Engineer: The target is a STAS domain-containing protein from Comamonas, possibly just one domain of it. Its sequence is: MTTVDLPPQLDASVAKAQLAALCRALDALPRGSVCRLNAAGVQRFDSAGLALLLACRRHAQAHGKTLHVVQWPAKLQSLAQVYGVLEWLSTPQDKSVAHAAASAV

The starting design is an 83-residue minibinder: SDIDEVIEDFEERFKEILERKLKKNGGSREAYLKARKRIEELFSERLQFLKHLLFFSSNGFSKSEIKLLQKSIFSSMEKMVDQ

Structure prediction before any mutation:
């Protein structure tokens, strides 16, 4: 199990660079690994940051790993809830959709 | 492309929701315009979110994953409209 700390800024201005960094970290993990993204330090964010996190989740799933967010700041959690993606990001995916996604070839 | 198809489905769902919610309103012209503006703002925010998601996910979500995400996004938006 690996924990990666999310940076203070998680918005459109940094999203592409942060996605590349997180995907590289995920690629370094063995298949079957669980990656926890620690959101405690996130201070500046928008919906592009949520999209970034979902893209990371998709990348992890495509490479045999699971990813979920922990330590949600209240406002970021509320934003995820408002956009309908809180459960997607809070729940390890390996038991709900991994089968369907792996077969989507 | 698949991205264009996803955006078109999203816009079609928006038009259905808009028509349904505004027909129920039935009130004054001012209430109608205010409700319409609120729904358009919520949709614009969700459309931008969907565009970011599709842009960041260059290896692609499957069709079934996109439909589940759209369902979650629209369910959340409809709850806000009902407020």
């Amino acid at each position: 199990m690996t924990t990666v700390d999310l940076p203070p800024q998680l918005d459109a201005s940094v999203a592409k660079a942060q996605l590349a960094a997180l995907c590289r970290a995920l690629d370094a993990l063995p298949r079957g690994s669980v990656c926890r993204l620690n959101a405690a330090g996130v201070q500046r964010f928008d919906s592009a940051g949520l999209a970034l996190l979902l893209a990371c989740r998709r990348h992890a799933q495509a490479h045999g790993k699971t990813l979920h967010v922990v330590q949600w700041p209240a406002k970021l959690q509320s934003l995820a809830q408002v956009y309908g993606v809180l459960e997607w990001l809070s729940t390890p995916q390996d038991k709900s959709v991994a089968h369907a996604a792996a077969s989507a070839v | 492309s698949d991205i264009d198809e996803v955006i078109e489905d999203f816009e079609e769902r928006f038009k259905e929701i808009l028509e349904r919610k505004l027909k129920k309103n039935g009130g004054s012209r001012e209430a109608y315009l205010k409700a319409r503006k609120r729904i358009e703002e919520l949709f614009s925010e969700r459309l931008q979110f969907l565009k970011h998601l599709l842009f960041f996910s260059s290896n692609g979500f499957s069709k079934s994953e996109i439909k589940l995400l759209q369902k979650s996004i629209f369910s959340s938006m409809e709850k806000m409209v009902d407020q």

Where does it sit?

Analyst: On a mostly helical, largely nonpolar surface. Binder helix 2 covers the area around target Ala51, Leu54 and Tyr83, while the following loop and helix 3 reach target Arg58 and Trp88. All structures and binding outcomes here are predicted rather than measured.

Engineer: Binder Leu53, in helix 2, rests against target Ala51 and Leu54. Does changing leucine 53 to valine hurt binding?

Analyst: No, it is predicted to help, and this variant becomes the working design. Valine keeps both contacts, so they don't explain the gain, though a smaller side chain may fit more comfortably.

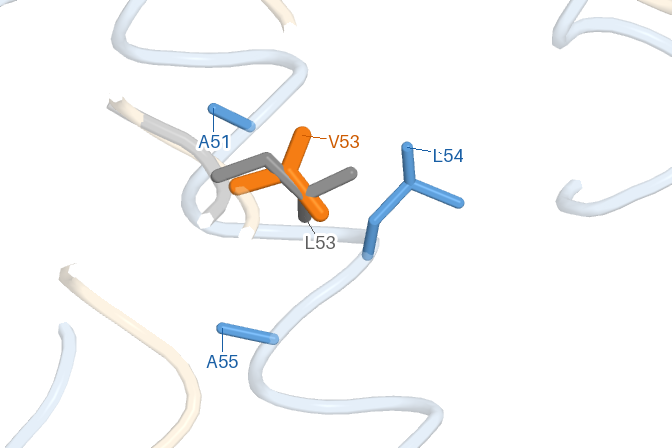
Leucine 53 to valine beside target Ala51, Leu54 and Ala55, with the old side chain gray, the new one orange and target residues blue. Dashes in these pictures mark polar contacts in a single prediction; some don't hold up in repeat predictions, and the text doesn't count them.

Engineer: Binder Ser72, in helix 3, hydrogen-bonds to target Trp88. If serine 72 to glutamine were the only difference from the working design, would binding remain the same?

Analyst: No, predicted binding falls sharply. Glutamine lies against target Trp88 and bonds to the backbone of target Gly84 instead. Binder Phe56 gains target Ala48, but binder Val53 loses target Leu54, suggesting that the longer side chain shifts the interface.

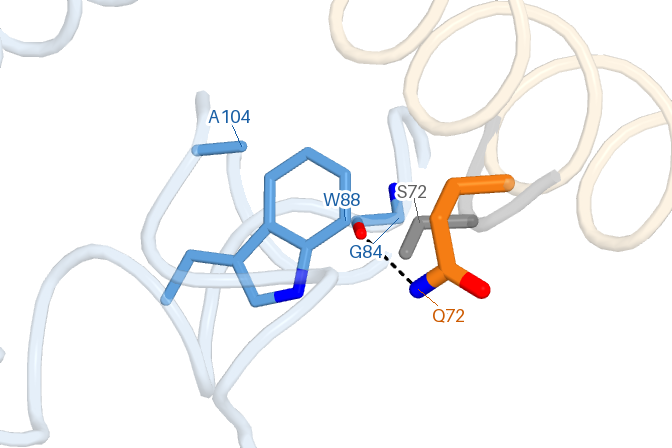
Serine 72 to glutamine, with target Gly84, Trp88 and Ala104.

Engineer: Binder Leu69, also in helix 3, leans on target Trp88. Where does the leucine 69 to valine variant stand?

Analyst: Far behind the working design in predicted binding. Valine only grazes target Leu54, binder Val53 loses that same residue, and binder Ser72 loses its bond to target Trp88. A side chain that branches next to the backbone may suit this helical position poorly.

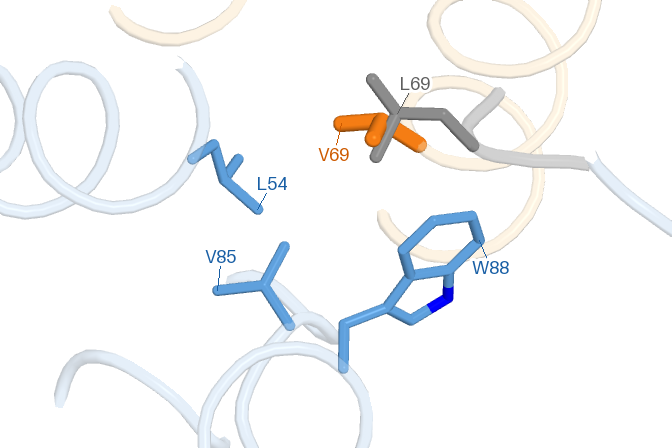
Leucine 69 to valine, with target Leu54, Val85 and Trp88.

Engineer: Binder Glu65, in helix 3, forms a salt bridge with target Arg58. Would glutamate 65 to arginine hurt how the binder sticks?

Analyst: Yes, it's predicted to hurt. The new arginine meets target Ser103 and Ala104 instead. Binder Phe61 and Val53 lose target Arg58 and Leu54 respectively, and binder Ser72 switches its bond from target Trp88 to Gly84. Losing the negative partner for target Arg58 is a likely cause.

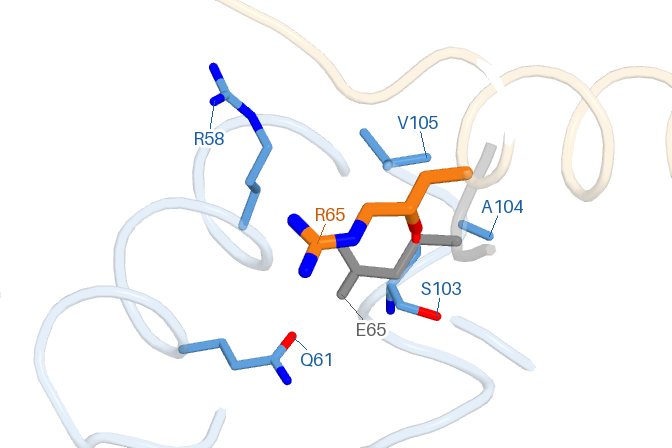
Glutamate 65 to arginine, with target Arg58, Gln61, Ser103 and Ala104.

Engineer: True or false: leucine 69 to isoleucine, at the binder's contact with target Trp88, changes binding very little.

Analyst: False; modelled binding deteriorates greatly. Isoleucine still touches target Trp88, so the contacts don't explain it. The two side chains are the same size, which points to branching as a possible problem.

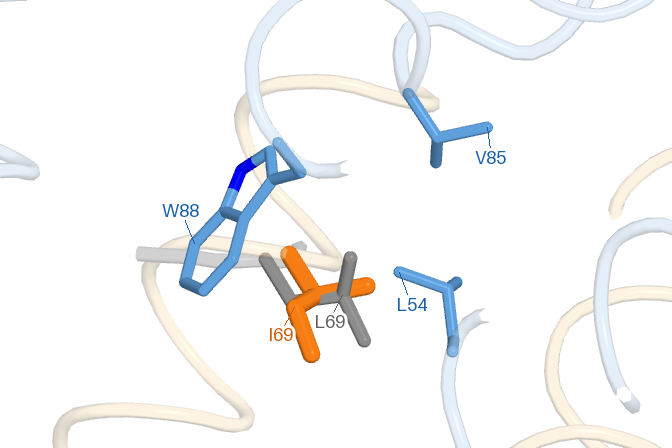
Leucine 69 to isoleucine, with target Leu54, Val85 and Trp88.

Engineer: Binder Phe61, in the loop, lies against target Arg58. Does phenylalanine 61 to tryptophan make this a weaker binder?

Analyst: Stronger, in fact, by prediction, so the substitution joins Val53 in the working design. Tryptophan keeps target Arg58 and reaches Trp88 too. Binder Glu65 adds a salt bridge to target Arg57 and contact with Trp88. The larger ring probably spans this patch more fully.

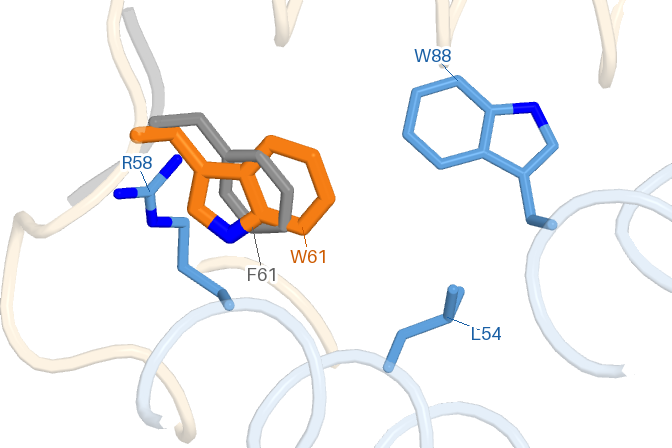
Phenylalanine 61 to tryptophan, with target Leu54, Arg58 and Trp88.

Engineer: With that ring touching target Arg58 and Trp88, does tryptophan 61 to arginine hurt binding?

Analyst: Yes, it hurts predicted binding. Arginine still touches target Arg58, but loses Trp88 and brings like charges together, which probably costs it. Among other shifts, binder Phe49 loses target Leu54, and binder Glu65 loses a hydrogen bond to target Gln61.

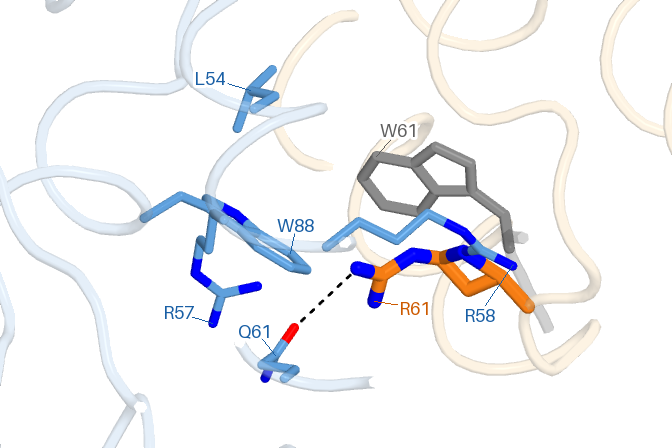
Tryptophan 61 to arginine, with target Arg57, Arg58, Gln61 and Trp88.

Engineer: Binder Arg46, in helix 2, hydrogen-bonds to the backbone of target Val82. With arginine 46 to methionine as the only difference, would binding stay the same?

Analyst: No, it is expected to drop steeply. Methionine touches target Val82 and Tyr83 but cannot donate that bond, and binder Glu65 loses target Arg57, Gln61 and Trp88. Nonpolar contact apparently cannot replace the polar anchor.

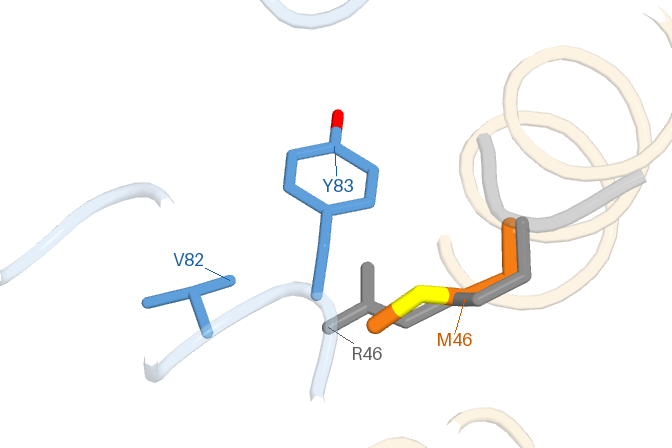
Arginine 46 to methionine, with target Val82 and Tyr83.

Engineer: Binder Glu65 now pairs with target Arg57 and Arg58, bonds to Gln61 and touches Trp88. Where does glutamate 65 to phenylalanine stand against the working design?

Analyst: Far behind, in the predictions. Of those target partners, only Trp88 remains, and binder Trp61 and Ser72 both lose their hold on it. As with arginine here, the missing negative charge seems to matter.

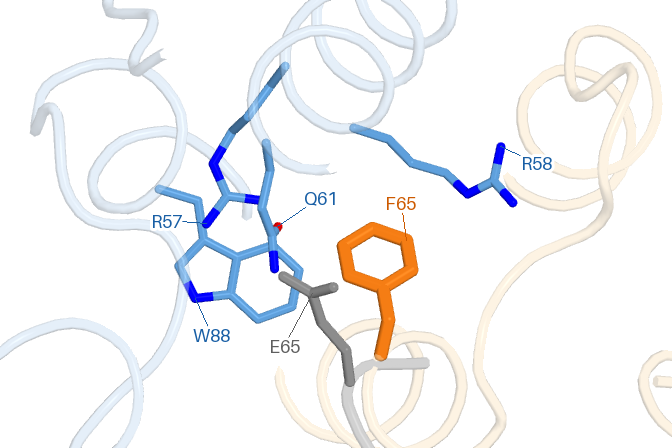
Glutamate 65 to phenylalanine, with target Arg57, Arg58, Gln61 and Trp88.

Engineer: Binder Phe49, in helix 2, nestles among target Ser47, Leu50, Ala51, Leu54, Tyr83 and Val85. Would phenylalanine 49 to serine hurt?

Analyst: Yes, it's predicted to hurt badly. The binder can't be placed reliably on the target, so its new contacts are uncertain. Small, polar serine presumably leaves that mostly hydrophobic pocket unfilled.

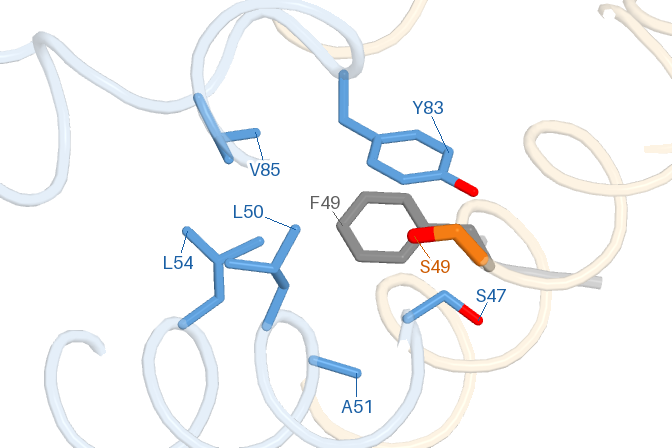
Phenylalanine 49 to serine, with target Ser47, Leu50, Ala51, Leu54, Tyr83 and Val85.

Engineer: True or false: leucine 69 to threonine, where the binder leans on target Trp88, makes little difference.

Analyst: False; computed binding is much worse. Threonine makes no lasting contact with the target. Binder Trp61 loses target Trp88, and binder Glu65 loses target Arg57 and Gln61. Like valine and isoleucine, threonine branches at its beta carbon, which may disfavor both the helix and the fit.

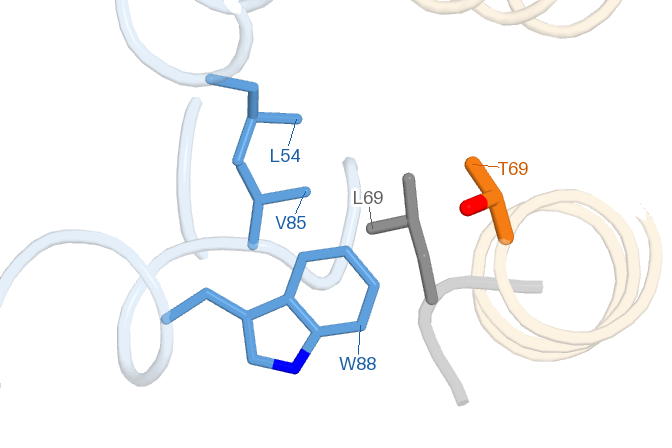
Leucine 69 to threonine, with target Leu54, Val85 and Trp88.

Engineer: Binder Glu45, in helix 2, only brushes target Tyr83. Does glutamate 45 to proline weaken binding?

Analyst: No, predicted binding is stronger, and the working design takes it on. Proline sits more fully against target Tyr83, and its nonpolar ring may suit that aromatic surface better than a carboxylate does. Proline often disrupts helices, so the benefit may be particular to this spot.

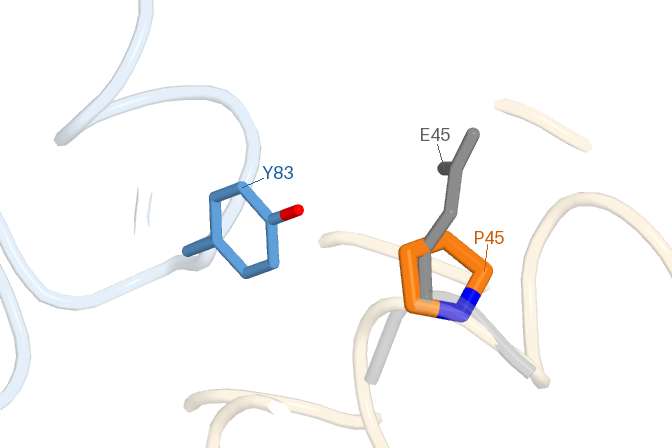
Glutamate 45 to proline, with target Tyr83.

Engineer: Binder Gly60, in the loop, hydrogen-bonds through its backbone to target Arg58. Does glycine 60 to alanine hurt binding?

Analyst: No, predicted binding is essentially unchanged, and glycine stays. Alanine makes the same backbone bond, so there seems to be room for a methyl group.

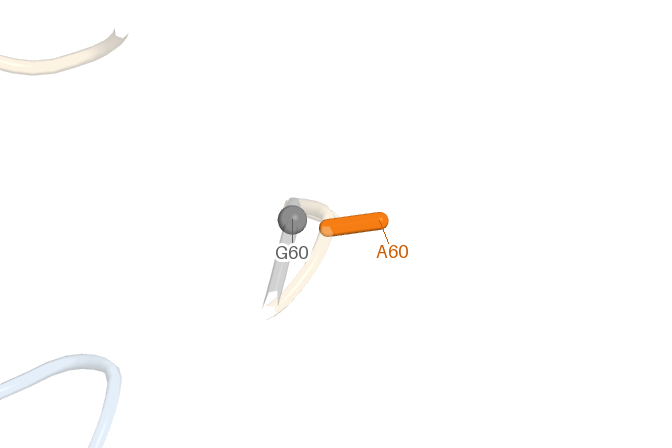
Glycine 60 to alanine, with no target residue close enough to draw.

Engineer: Binder Ser76, in helix 3, bonds to the backbone of target Gln81 and Val82. With only serine 76 to glycine changed, would binding remain the same?

Analyst: Yes, it is expected to stay about level, and serine is kept. Glycine just skims target Gln81, Val82 and Gly84. New packing of binder Ser72 against target Trp88, and of binder Met80 against target Val82, may offset the lost bonds.

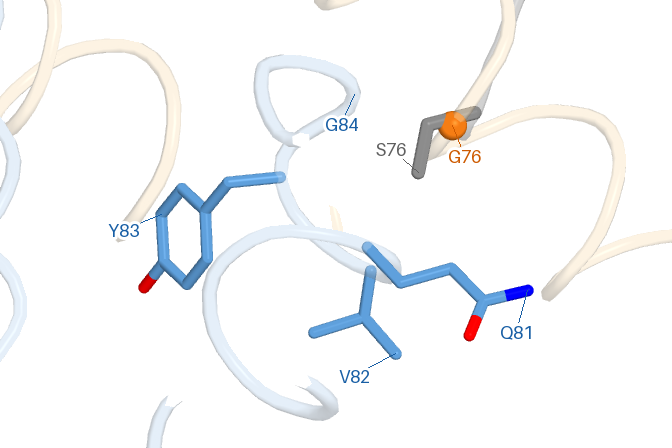
Serine 76 to glycine, with target Gln81, Val82, Tyr83 and Gly84.

Engineer: Binder Lys24, in helix 1, has no consistent contact with the target. Where does lysine 24 to arginine stand?

Analyst: Level with the working design in predicted binding, and it isn't adopted. Arginine keeps the charge and also stays off the target, which is probably why.

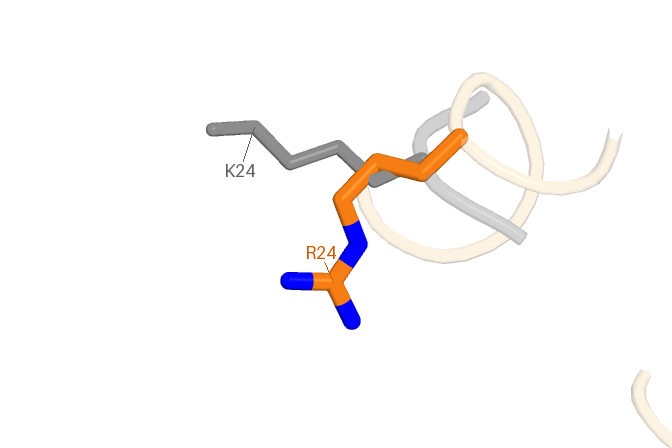
Lysine 24 to arginine, with no target residue near enough to show.

Engineer: Binder Glu11, in helix 1, is also off the interface. Would glutamate 11 to lysine hurt how the binder sticks?

Analyst: No real effect is predicted, so glutamate remains. Lysine finds no stable partner on the target either, so the reversed charge is probably too remote to matter.

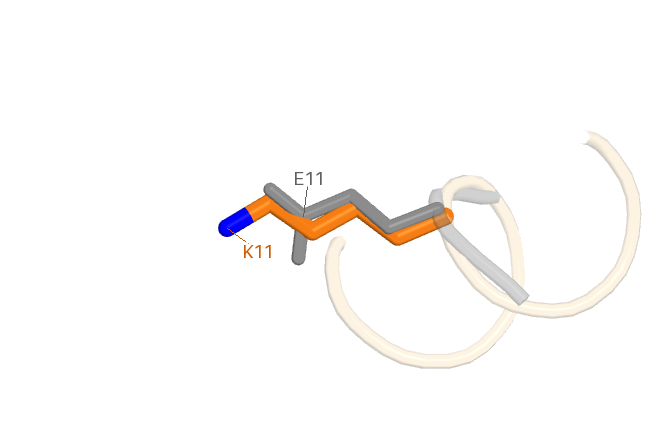
Glutamate 11 to lysine, with no target residue within drawing range.

Engineer: Binder Phe49 fills the pocket that includes target Leu54, Tyr83 and Val85. True or false: phenylalanine 49 to leucine changes binding very little.

Analyst: False; predicted binding deteriorates sharply. Leucine keeps target Ser47, Leu50, Ala51 and Tyr83 but misses Leu54 and Val85. Binder Asn59 also loses target His59 and Ala62, and binder Ser76 loses its bond to target Gln81. Taken with the serine variant, this suggests the pocket needs the ring's bulk and reach.

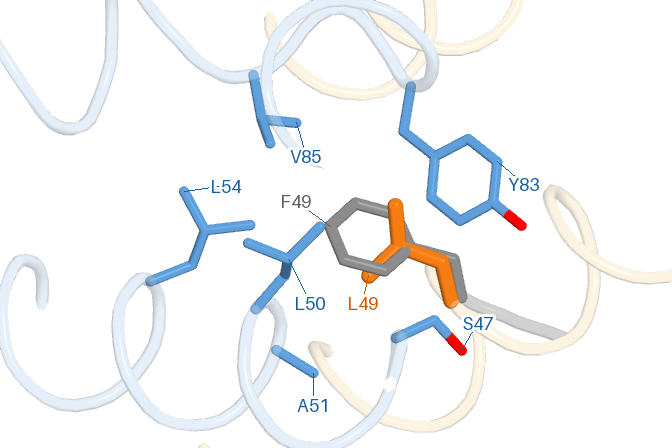
Phenylalanine 49 to leucine, with target Ser47, Leu50, Ala51, Leu54, Tyr83 and Val85.

Engineer: Binder Phe56, in helix 2, covers target Ala15, Leu19, Ala51 and Leu52. Does phenylalanine 56 to leucine make a weaker binder?

Analyst: Yes, it is predicted to be weaker. Leucine retains only target Leu19 and Ala51. Binder His52 and Ser72 gain some packing, but binder Gly60 and Ser76 lose their bonds to target Arg58 and Gln61's distant neighbor in the site, Gln81, respectively. The smaller side chain likely covers too little of this nonpolar patch.

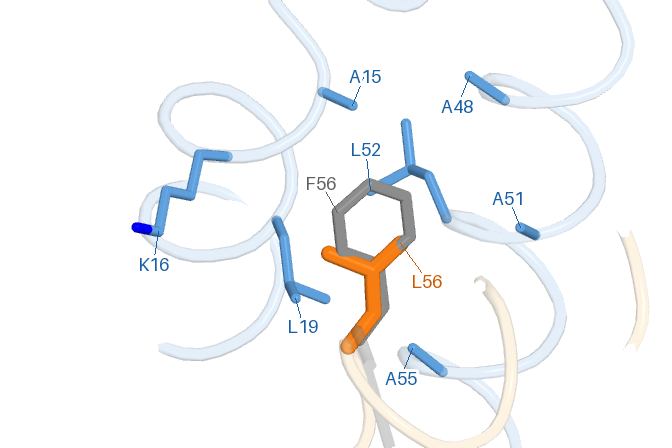
Phenylalanine 56 to leucine, with target Ala15, Leu19, Ala51 and Leu52.

Engineer: Which design comes out best overall?

Analyst: The one combining leucine 53 to valine, phenylalanine 61 to tryptophan and glutamate 45 to proline. It is predicted to bind far better than the start, with a confidently modelled interface. Its sequence is: SDIDEVIEDFEERFKEILERKLKKNGGSREAYLKARKRIEELFSPRLQFLKHVLFFSSNGWSKSEIKLLQKSIFSSMEKMVDQ

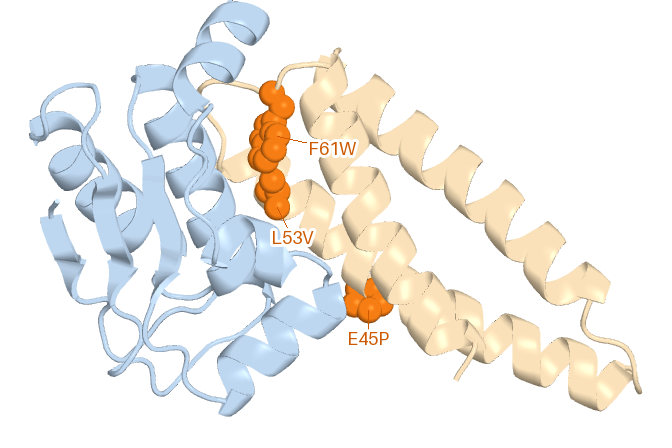
The final complex, with the target pale blue, the binder pale orange and the substituted Pro45, Val53 and Trp61 as orange spheres.

Engineer: What does this target want from a binder?

Analyst: The predictions favor aromatic rings at three binder positions: Phe49 in the pocket by target Tyr83 and Val85, Phe56 over target Leu19 and Leu52, and Trp61 across target Arg58 and Trp88. Around them, they favor compact nonpolar residues, Val53 and Pro45, and specifically leucine at binder position 69, against target Leu54 and Trp88.

The favored polar anchors are binder Arg46 for the backbone of target Val82, acidic binder Glu65 for target Arg58, and small binder Ser72 for target Trp88. Binder positions 11, 24, 60 and 76 each tolerate the one substitution tried. In the binder, the predictions argue against shrinking the rings at 49 or 56, beta-branching at 69, positive charge at 61 or 65, lengthening 72 to glutamine, and trading the anchors at 46 or 65 for nonpolar side chains.